Interviewer: The target is human CHCHD7, coiled-coil-helix-coiled-coil-helix domain-containing protein 7: MPSVTQRLRDPDINPCLSESDASTRCLDENNYDRERCSTYFLRYKNCRRFWNSIVMQRRKNGVKPFMPTAAERDEILRAVGNMPY

The starting binder is an antibody Fv: VH: EVQLVESGAEVKKPGSSVKVSCKASGGTFSDYAISWVRQAPGQGPEWMGMIIPIFKTAKYAQKFQGRVTITADDFAGTVYMELSSLRSEDTAMYYCAREDWSRYYYMDVWGKGTTVTVSS VL: QSVLTQPPSVSAAPGQKVTISCSGSSSNIGNNYVYWYQQLPGTAPKLLIYDNNKRPSGIPDRFSGSKSGTSATLGITGLQTGDEANYYCGTWDRSLSAGVVFGGGTKLTVL

Backbone model:
Amino acid sequence: MPSVTQRLRDPDINPCLSESDASTRCLDENNYDRERCSTYFLRYKNCRRFWNSIVMQRRKNGVKPFMPTAAERDEILRAVGNMPY
Amino acid sequence: EVQLVESGAEVKKPGSSVKVSCKASGGTFSDYAISWVRQAPGQGPEWMGMIIPIFKTAKYAQKFQGRVTITADDFAGTVYMELSSLRSEDTAMYYCAREDWSRYYYMDVWGKGTTVTVSS
Amino acid sequence: QSVLTQPPSVSAAPGQKVTISCSGSSSNIGNNYVYWYQQLPGTAPKLLIYDNNKRPSGIPDRFSGSKSGTSATLGITGLQTGDEANYYCGTWDRSLSAGVVFGGGTKLTVL
């Protein structure tokens, strides 16, 4: 099985990859001053919240994979109209 | 409710390394950062560093840079701290403590601590 | 090695009040929230005050915190023998060696 690090870098598994990278970059650039990175953290949390709600709906409805693939997520975001995070 | 449990006490010789684990009850550290704090006998706490397990990123106190490594297996809900090149001054109680990874304002849950004794 | 300076000890009789000071700098207390921890003998530190002056659930209101400039103060009224402990301030330091810093601790004796 792929390592935890490889799964976290897989866009089909990790819907919030760019948001987590932005948060980590902000920490590195600001000497780990979390207060300066709060906007990035919020975007990451909102990203997680949104896709977790989609996973919950798909689990309830038996739709697999429960985490939509990158292509499926593009379609979902387009259908929503406004970026939800 | 998260509870933190460190691995058992250790007695080590100078020049060796120690690796201490910290396990969270109930699984994962997805919402938390984990800090390691030590306390030598009769002294105040000393922050060694922290990890944000979901980002796999760690920050170390300058005093320990190059000797400490903090890692996480967030699948197992376990964080590790390894301190190398041990000396007698490293004899202390070692705690893991959690905080919200998005805010550095307080460590709200502390483990009970584990003793590392460095003696010849 | 304490970046934050606390008196090494304070004492007072049961029922009285004490304050414990914590002095720092603009890179720490001056621009960051201060926390206080109580450490009873033989136990891990316990969060007593967060965000300068807020109490976690279960901490009675006879414990209070304040901050002014680069200094913070823990206040304890109605002293009880069970309050004998070491008390530590802590905060984030934004200097080049950024990280969490603590005071050296204050031993409270209830006589």

How does it sit?

Designer: The structures and changes in binding here are all predictions, not measurements. Numbering is sequential along each chain; binder residues carry VH or VL, and unlabelled residues are the target's.

In CDR-H2, VH F55 lies against helical S20, S23 and Y44. In CDR-H3, VH W101 rests on F41, Y44 and K45, while VH E99 forms a salt bridge with R34. The loop residue Y32 meets both CDR-H2 and VL W92.

Interviewer: Does VH S102T with VH R103K send binding up, down or leave it flat?

Designer: Down, in the prediction. Threonine keeps serine's contacts with F41 and K45, but the lysine loses a backbone hydrogen bond to R34 and sits near the similarly charged K45. VH W101 also loses its packing against K45. Neither mutation can be blamed alone, and the start remains the incumbent.

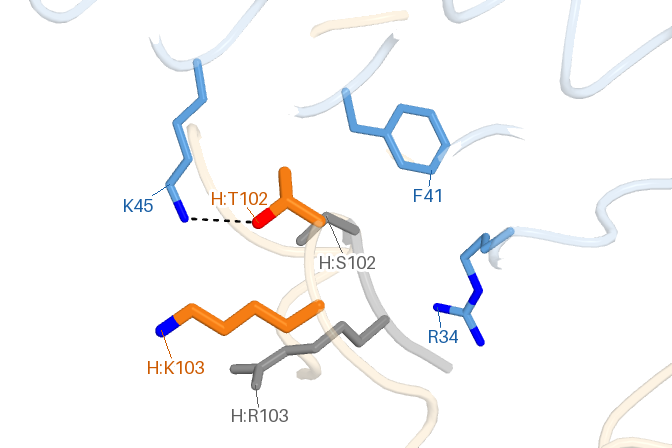
VH S102T and R103K, old side chains gray and new ones orange, with target R34, F41 and K45 in blue. Here and below, any dashes link polar atoms that lie close in one sampled model; the text goes by what most predictions agree on, which may be fewer bonds.

Interviewer: Could VH K56G, R103K and Y106G boost binding?

Designer: No, predicted binding stays level, so they are dropped. VH G56 grazes T5 and L8, VH K103 only brushes R34, and VH 106 has no stable contact either way. Framework VH D73 gains a salt bridge with R7, without net benefit.

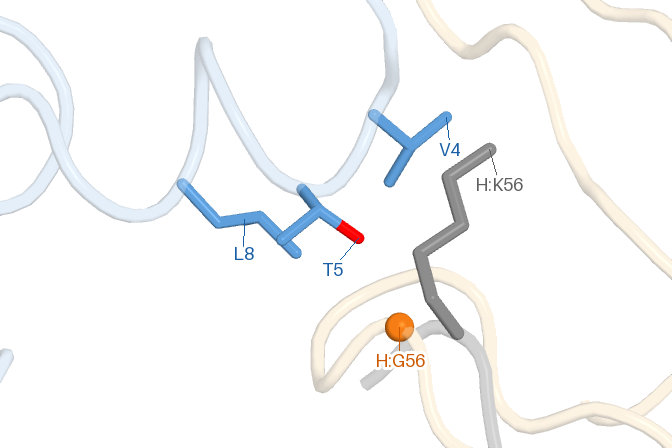
VH K56G with target V4, T5 and L8.

Interviewer: Which binds more tightly, the incumbent or a variant with VH K56G, T57K and Y104W?

Designer: The variant is predicted to, and becomes the incumbent. VH K57 still lies against T24 and Y32, but trades threonine's hydrogen bond to Y32 for a salt bridge with D28, plausibly because lysine is long and positive. VH W104 makes a backbone hydrogen bond to R34, which the tyrosine only skimmed, and VH G56 grazes L8. The credit belongs to the set.

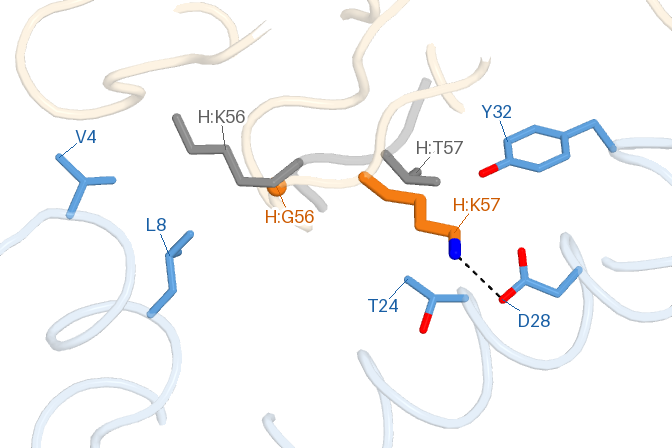
VH T57K and K56G with target V4, L8, T24, D28 and Y32.

Interviewer: Up, down or flat for VH E99D with VL N31S?

Designer: Flat, as modelled, so the incumbent stays. The shorter acid loses the R34 salt bridge, and VL 31 remains out of contact. New contacts elsewhere, including a salt bridge from VH D31 to K45, may compensate.

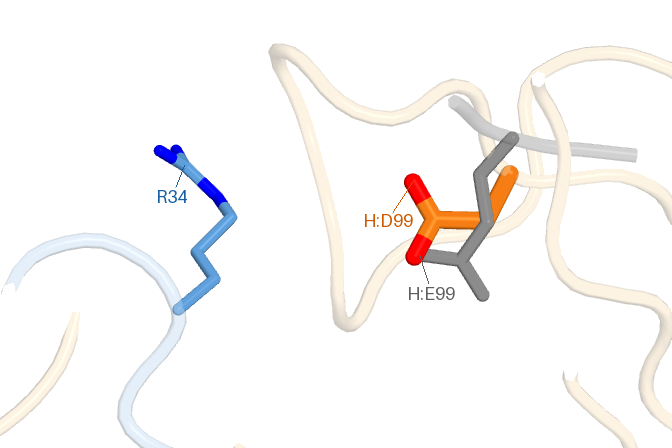
VH E99D with target R34.

Interviewer: Might VH K59V, W101Y and R103V strengthen binding?

Designer: No, predicted binding falls sharply. In the incumbent, VH K59 leans on Y32, VH W101 spans F41, Y44 and K45, and VH R103 brushes R34. The variant cannot be placed reliably, so its contacts are unknown. Losing the broad tryptophan ring is a plausible cause, but is not isolated.

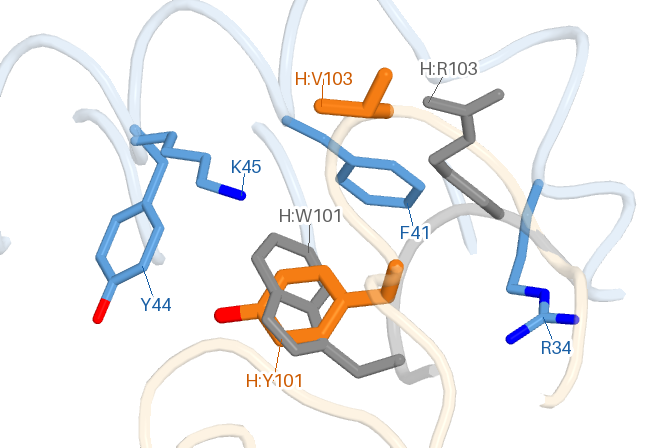
VH W101Y and R103V with target R34, F41, Y44 and K45.

Interviewer: Compare VH R103K plus VL Y35H with the incumbent. Which holds tighter?

Designer: Neither; they look equivalent in the prediction, and nothing is kept. The lysine turns a glancing contact with R34 into a backbone hydrogen bond, while VL 35 has no lasting contact before or after.

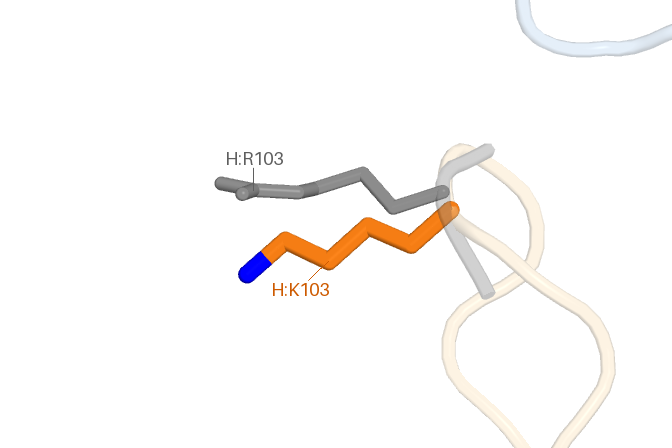
The site of VH R103K, with no target residue close enough to draw.

Interviewer: Which way does binding move with VH M107F and VL N31S?

Designer: It is computed to stay flat, so the incumbent stands. Neither position engages the target with either side chain. Added framework contacts with M1 and R7 bring no evident gain.

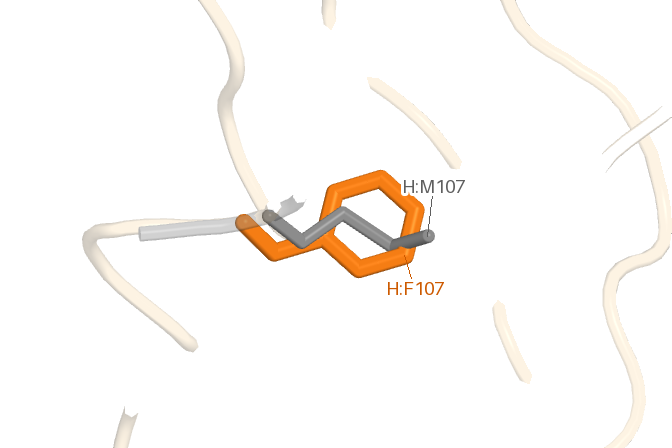
The site of VH M107F, with no target residue close enough to draw.

Interviewer: Could VH E99D with VH R103E raise affinity?

Designer: Yes, a slight rise is predicted, and both carry forward. Here VH D99 keeps the R34 salt bridge, and VH E103 grazes R34 as the arginine did. Swapping positive for negative beside R34 may help, though the contacts themselves do not explain the gain.

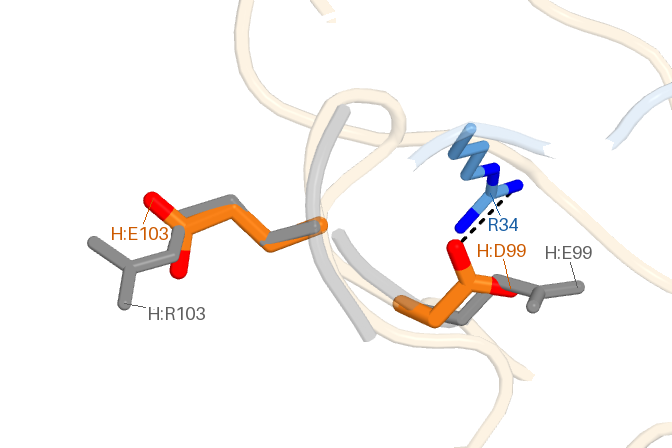
VH E99D and R103E with target R34.

Interviewer: Which is tighter, this incumbent or a variant with VH F55N, VH A58Y, VL L96N and VL A98S?

Designer: The incumbent, by prediction. The variant shifts its pose, and VH N55 hydrogen-bonds to R9, S20 and T24 but gives up the ring's packing against S23, T24 and Y44. The other mutated positions lose light contacts with Y32 or N31, and VH I54 leaves Y44. Polar bonds may be poor compensation for that packing.

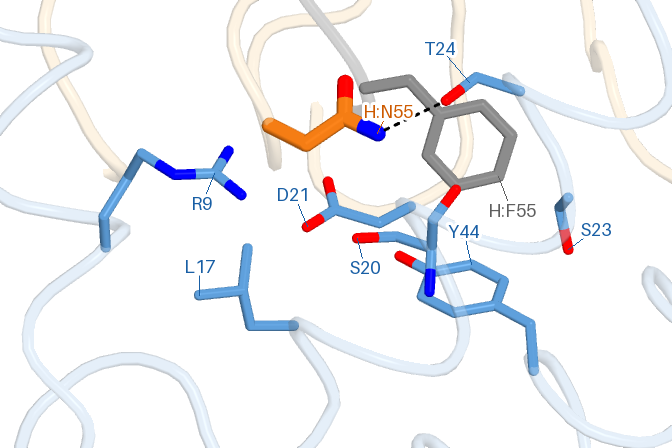
VH F55N with target R9, L17, S20, D21, S23, T24 and Y44.

Interviewer: Up, down or flat with VH F55H, D99E, E103S and Y105V?

Designer: Far down, as modelled. Histidine hydrogen-bonds to S20, S23 and T24 but loses Y44. VH E99 lacks the R34 salt bridge, and VH V105 loses tyrosine's bonds to R34 and the Y32 backbone; VH S103 still brushes R34. Disturbing both patches together may explain the size of the drop.

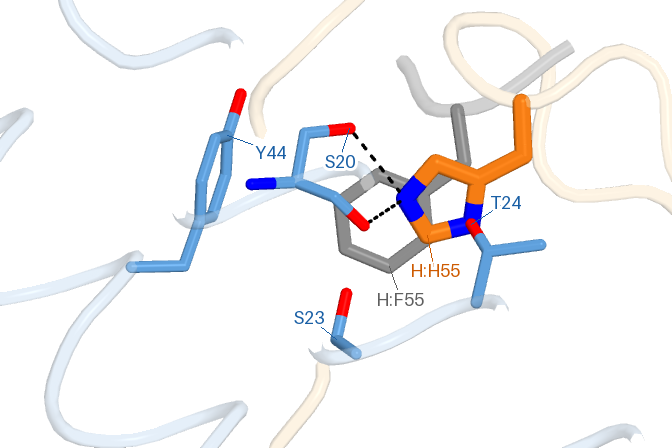
VH F55H with target S20, S23, T24 and Y44.

Interviewer: Could VH D31S and M107F, with VL N31S, Y35N and S97Y, improve binding?

Designer: Yes, slightly in the prediction, making this the incumbent. None of these positions holds a stable target contact before or after, so the contacts offer no explanation.

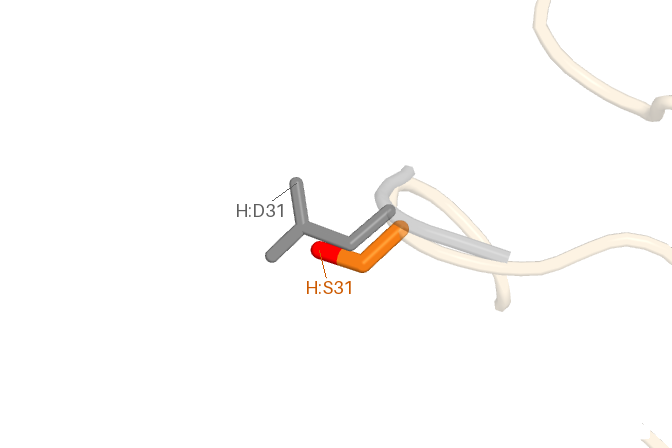
The site of VH D31S, with no target residue close enough to draw.

Interviewer: How does VH I52F with VH F55H compare with that incumbent?

Designer: The incumbent is predicted to bind far more tightly. VH F52 presses on L27 and Y32, where isoleucine only skimmed L27, but the pose moves. VH H55 keeps only T24, VH I54 leaves Y44, and VH K57 loses its packing. Extra bulk, a more polar ring, or both may be responsible.

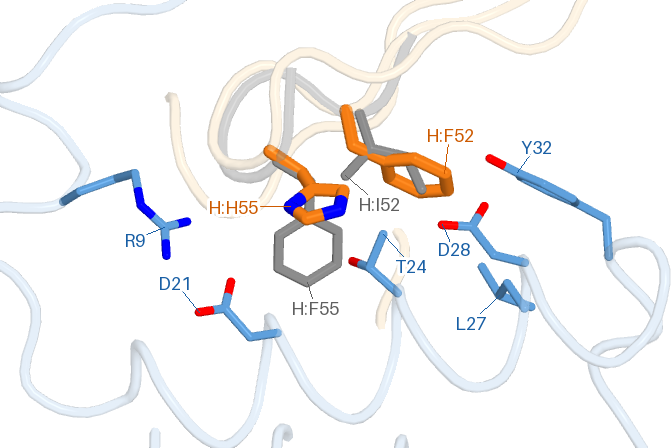
VH F55H and I52F, with the old binder overlaid on the new pose, and target R9, D21, T24, L27, D28 and Y32.

Interviewer: Does binding rise, fall or hold with VH S102Q and VL S31N?

Designer: It is expected to fall, so both are dropped. Glutamine lies against F41 and K45 but lacks serine's hydrogen bond to K45, and VH W101 loses Y44, although VH W104 gains packing. VL 31 remains out of contact, so the longer VH side chain is the likelier cause.

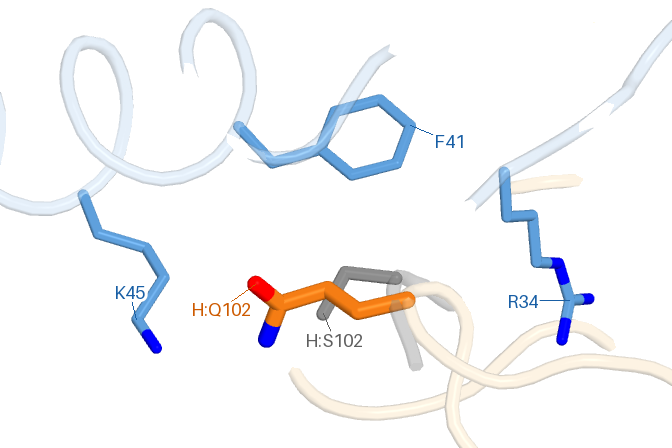
VH S102Q with target R34, F41 and K45.

Interviewer: Could VH G56T alone boost binding?

Designer: No, computed binding stays level, and glycine stays. Threonine brushes V4 and T5 as well as L8, which suggests that this edge tolerates a small side chain without rewarding it.

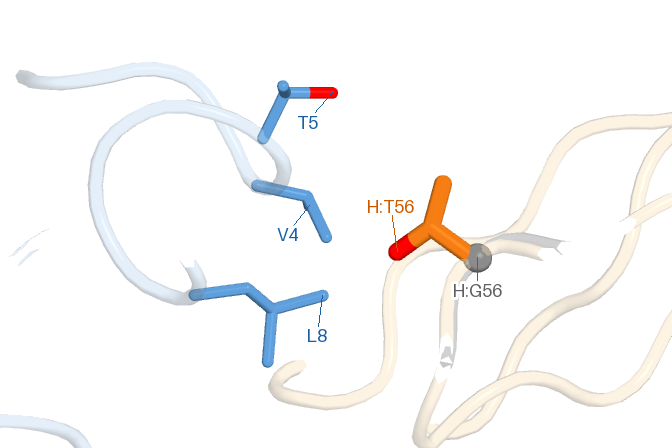
VH G56T with target V4, T5 and L8.

Interviewer: Which design comes out best?

Designer: It carries VH D31S, K56G, T57K, E99D, R103E, Y104W and M107F, plus VL N31S, Y35N and S97Y. It is predicted to bind far better than the start, with a confidently modelled interface.

Its sequence is: VH: EVQLVESGAEVKKPGSSVKVSCKASGGTFSSYAISWVRQAPGQGPEWMGMIIPIFGKAKYAQKFQGRVTITADDFAGTVYMELSSLRSEDTAMYYCARDDWSEWYYFDVWGKGTTVTVSS VL: QSVLTQPPSVSAAPGQKVTISCSGSSSNIGSNYVNWYQQLPGTAPKLLIYDNNKRPSGIPDRFSGSKSGTSATLGITGLQTGDEANYYCGTWDRSLYAGVVFGGGTKLTVL

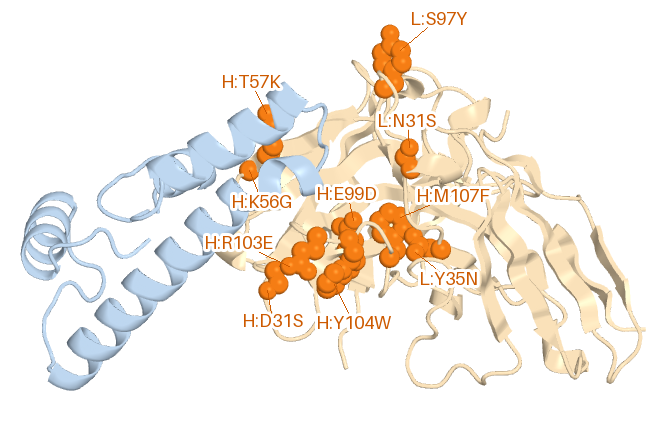
The final complex, target pale blue and binder pale orange, with side chains that differ from the start as orange spheres.

Interviewer: What does this target want from a binder?

Designer: The predictions favor hydrophobic packing on its helices: VH I54 and F55 against Y44, and VH W101 across F41, Y44 and K45, beside a small hydrogen-bonding serine at VH 102. They favor lysine at VH 57 facing D28 and, modestly, acids at VH 99 and 103 near R34. VH Y105 and CDR-H3 backbone bonds also hold R34, while VH K57, VH K59 and VL W92 surround Y32.

They disfavor variants with polar replacements for VH F55, extra bulk at VH 52 or 102, or smaller side chains at VH 101 or 105. Those mutations all come in combinations, so each warning is an inference. The recurring pattern is that new hydrogen bonds do not rescue variants that lose the CDR-H2 packing on Y44.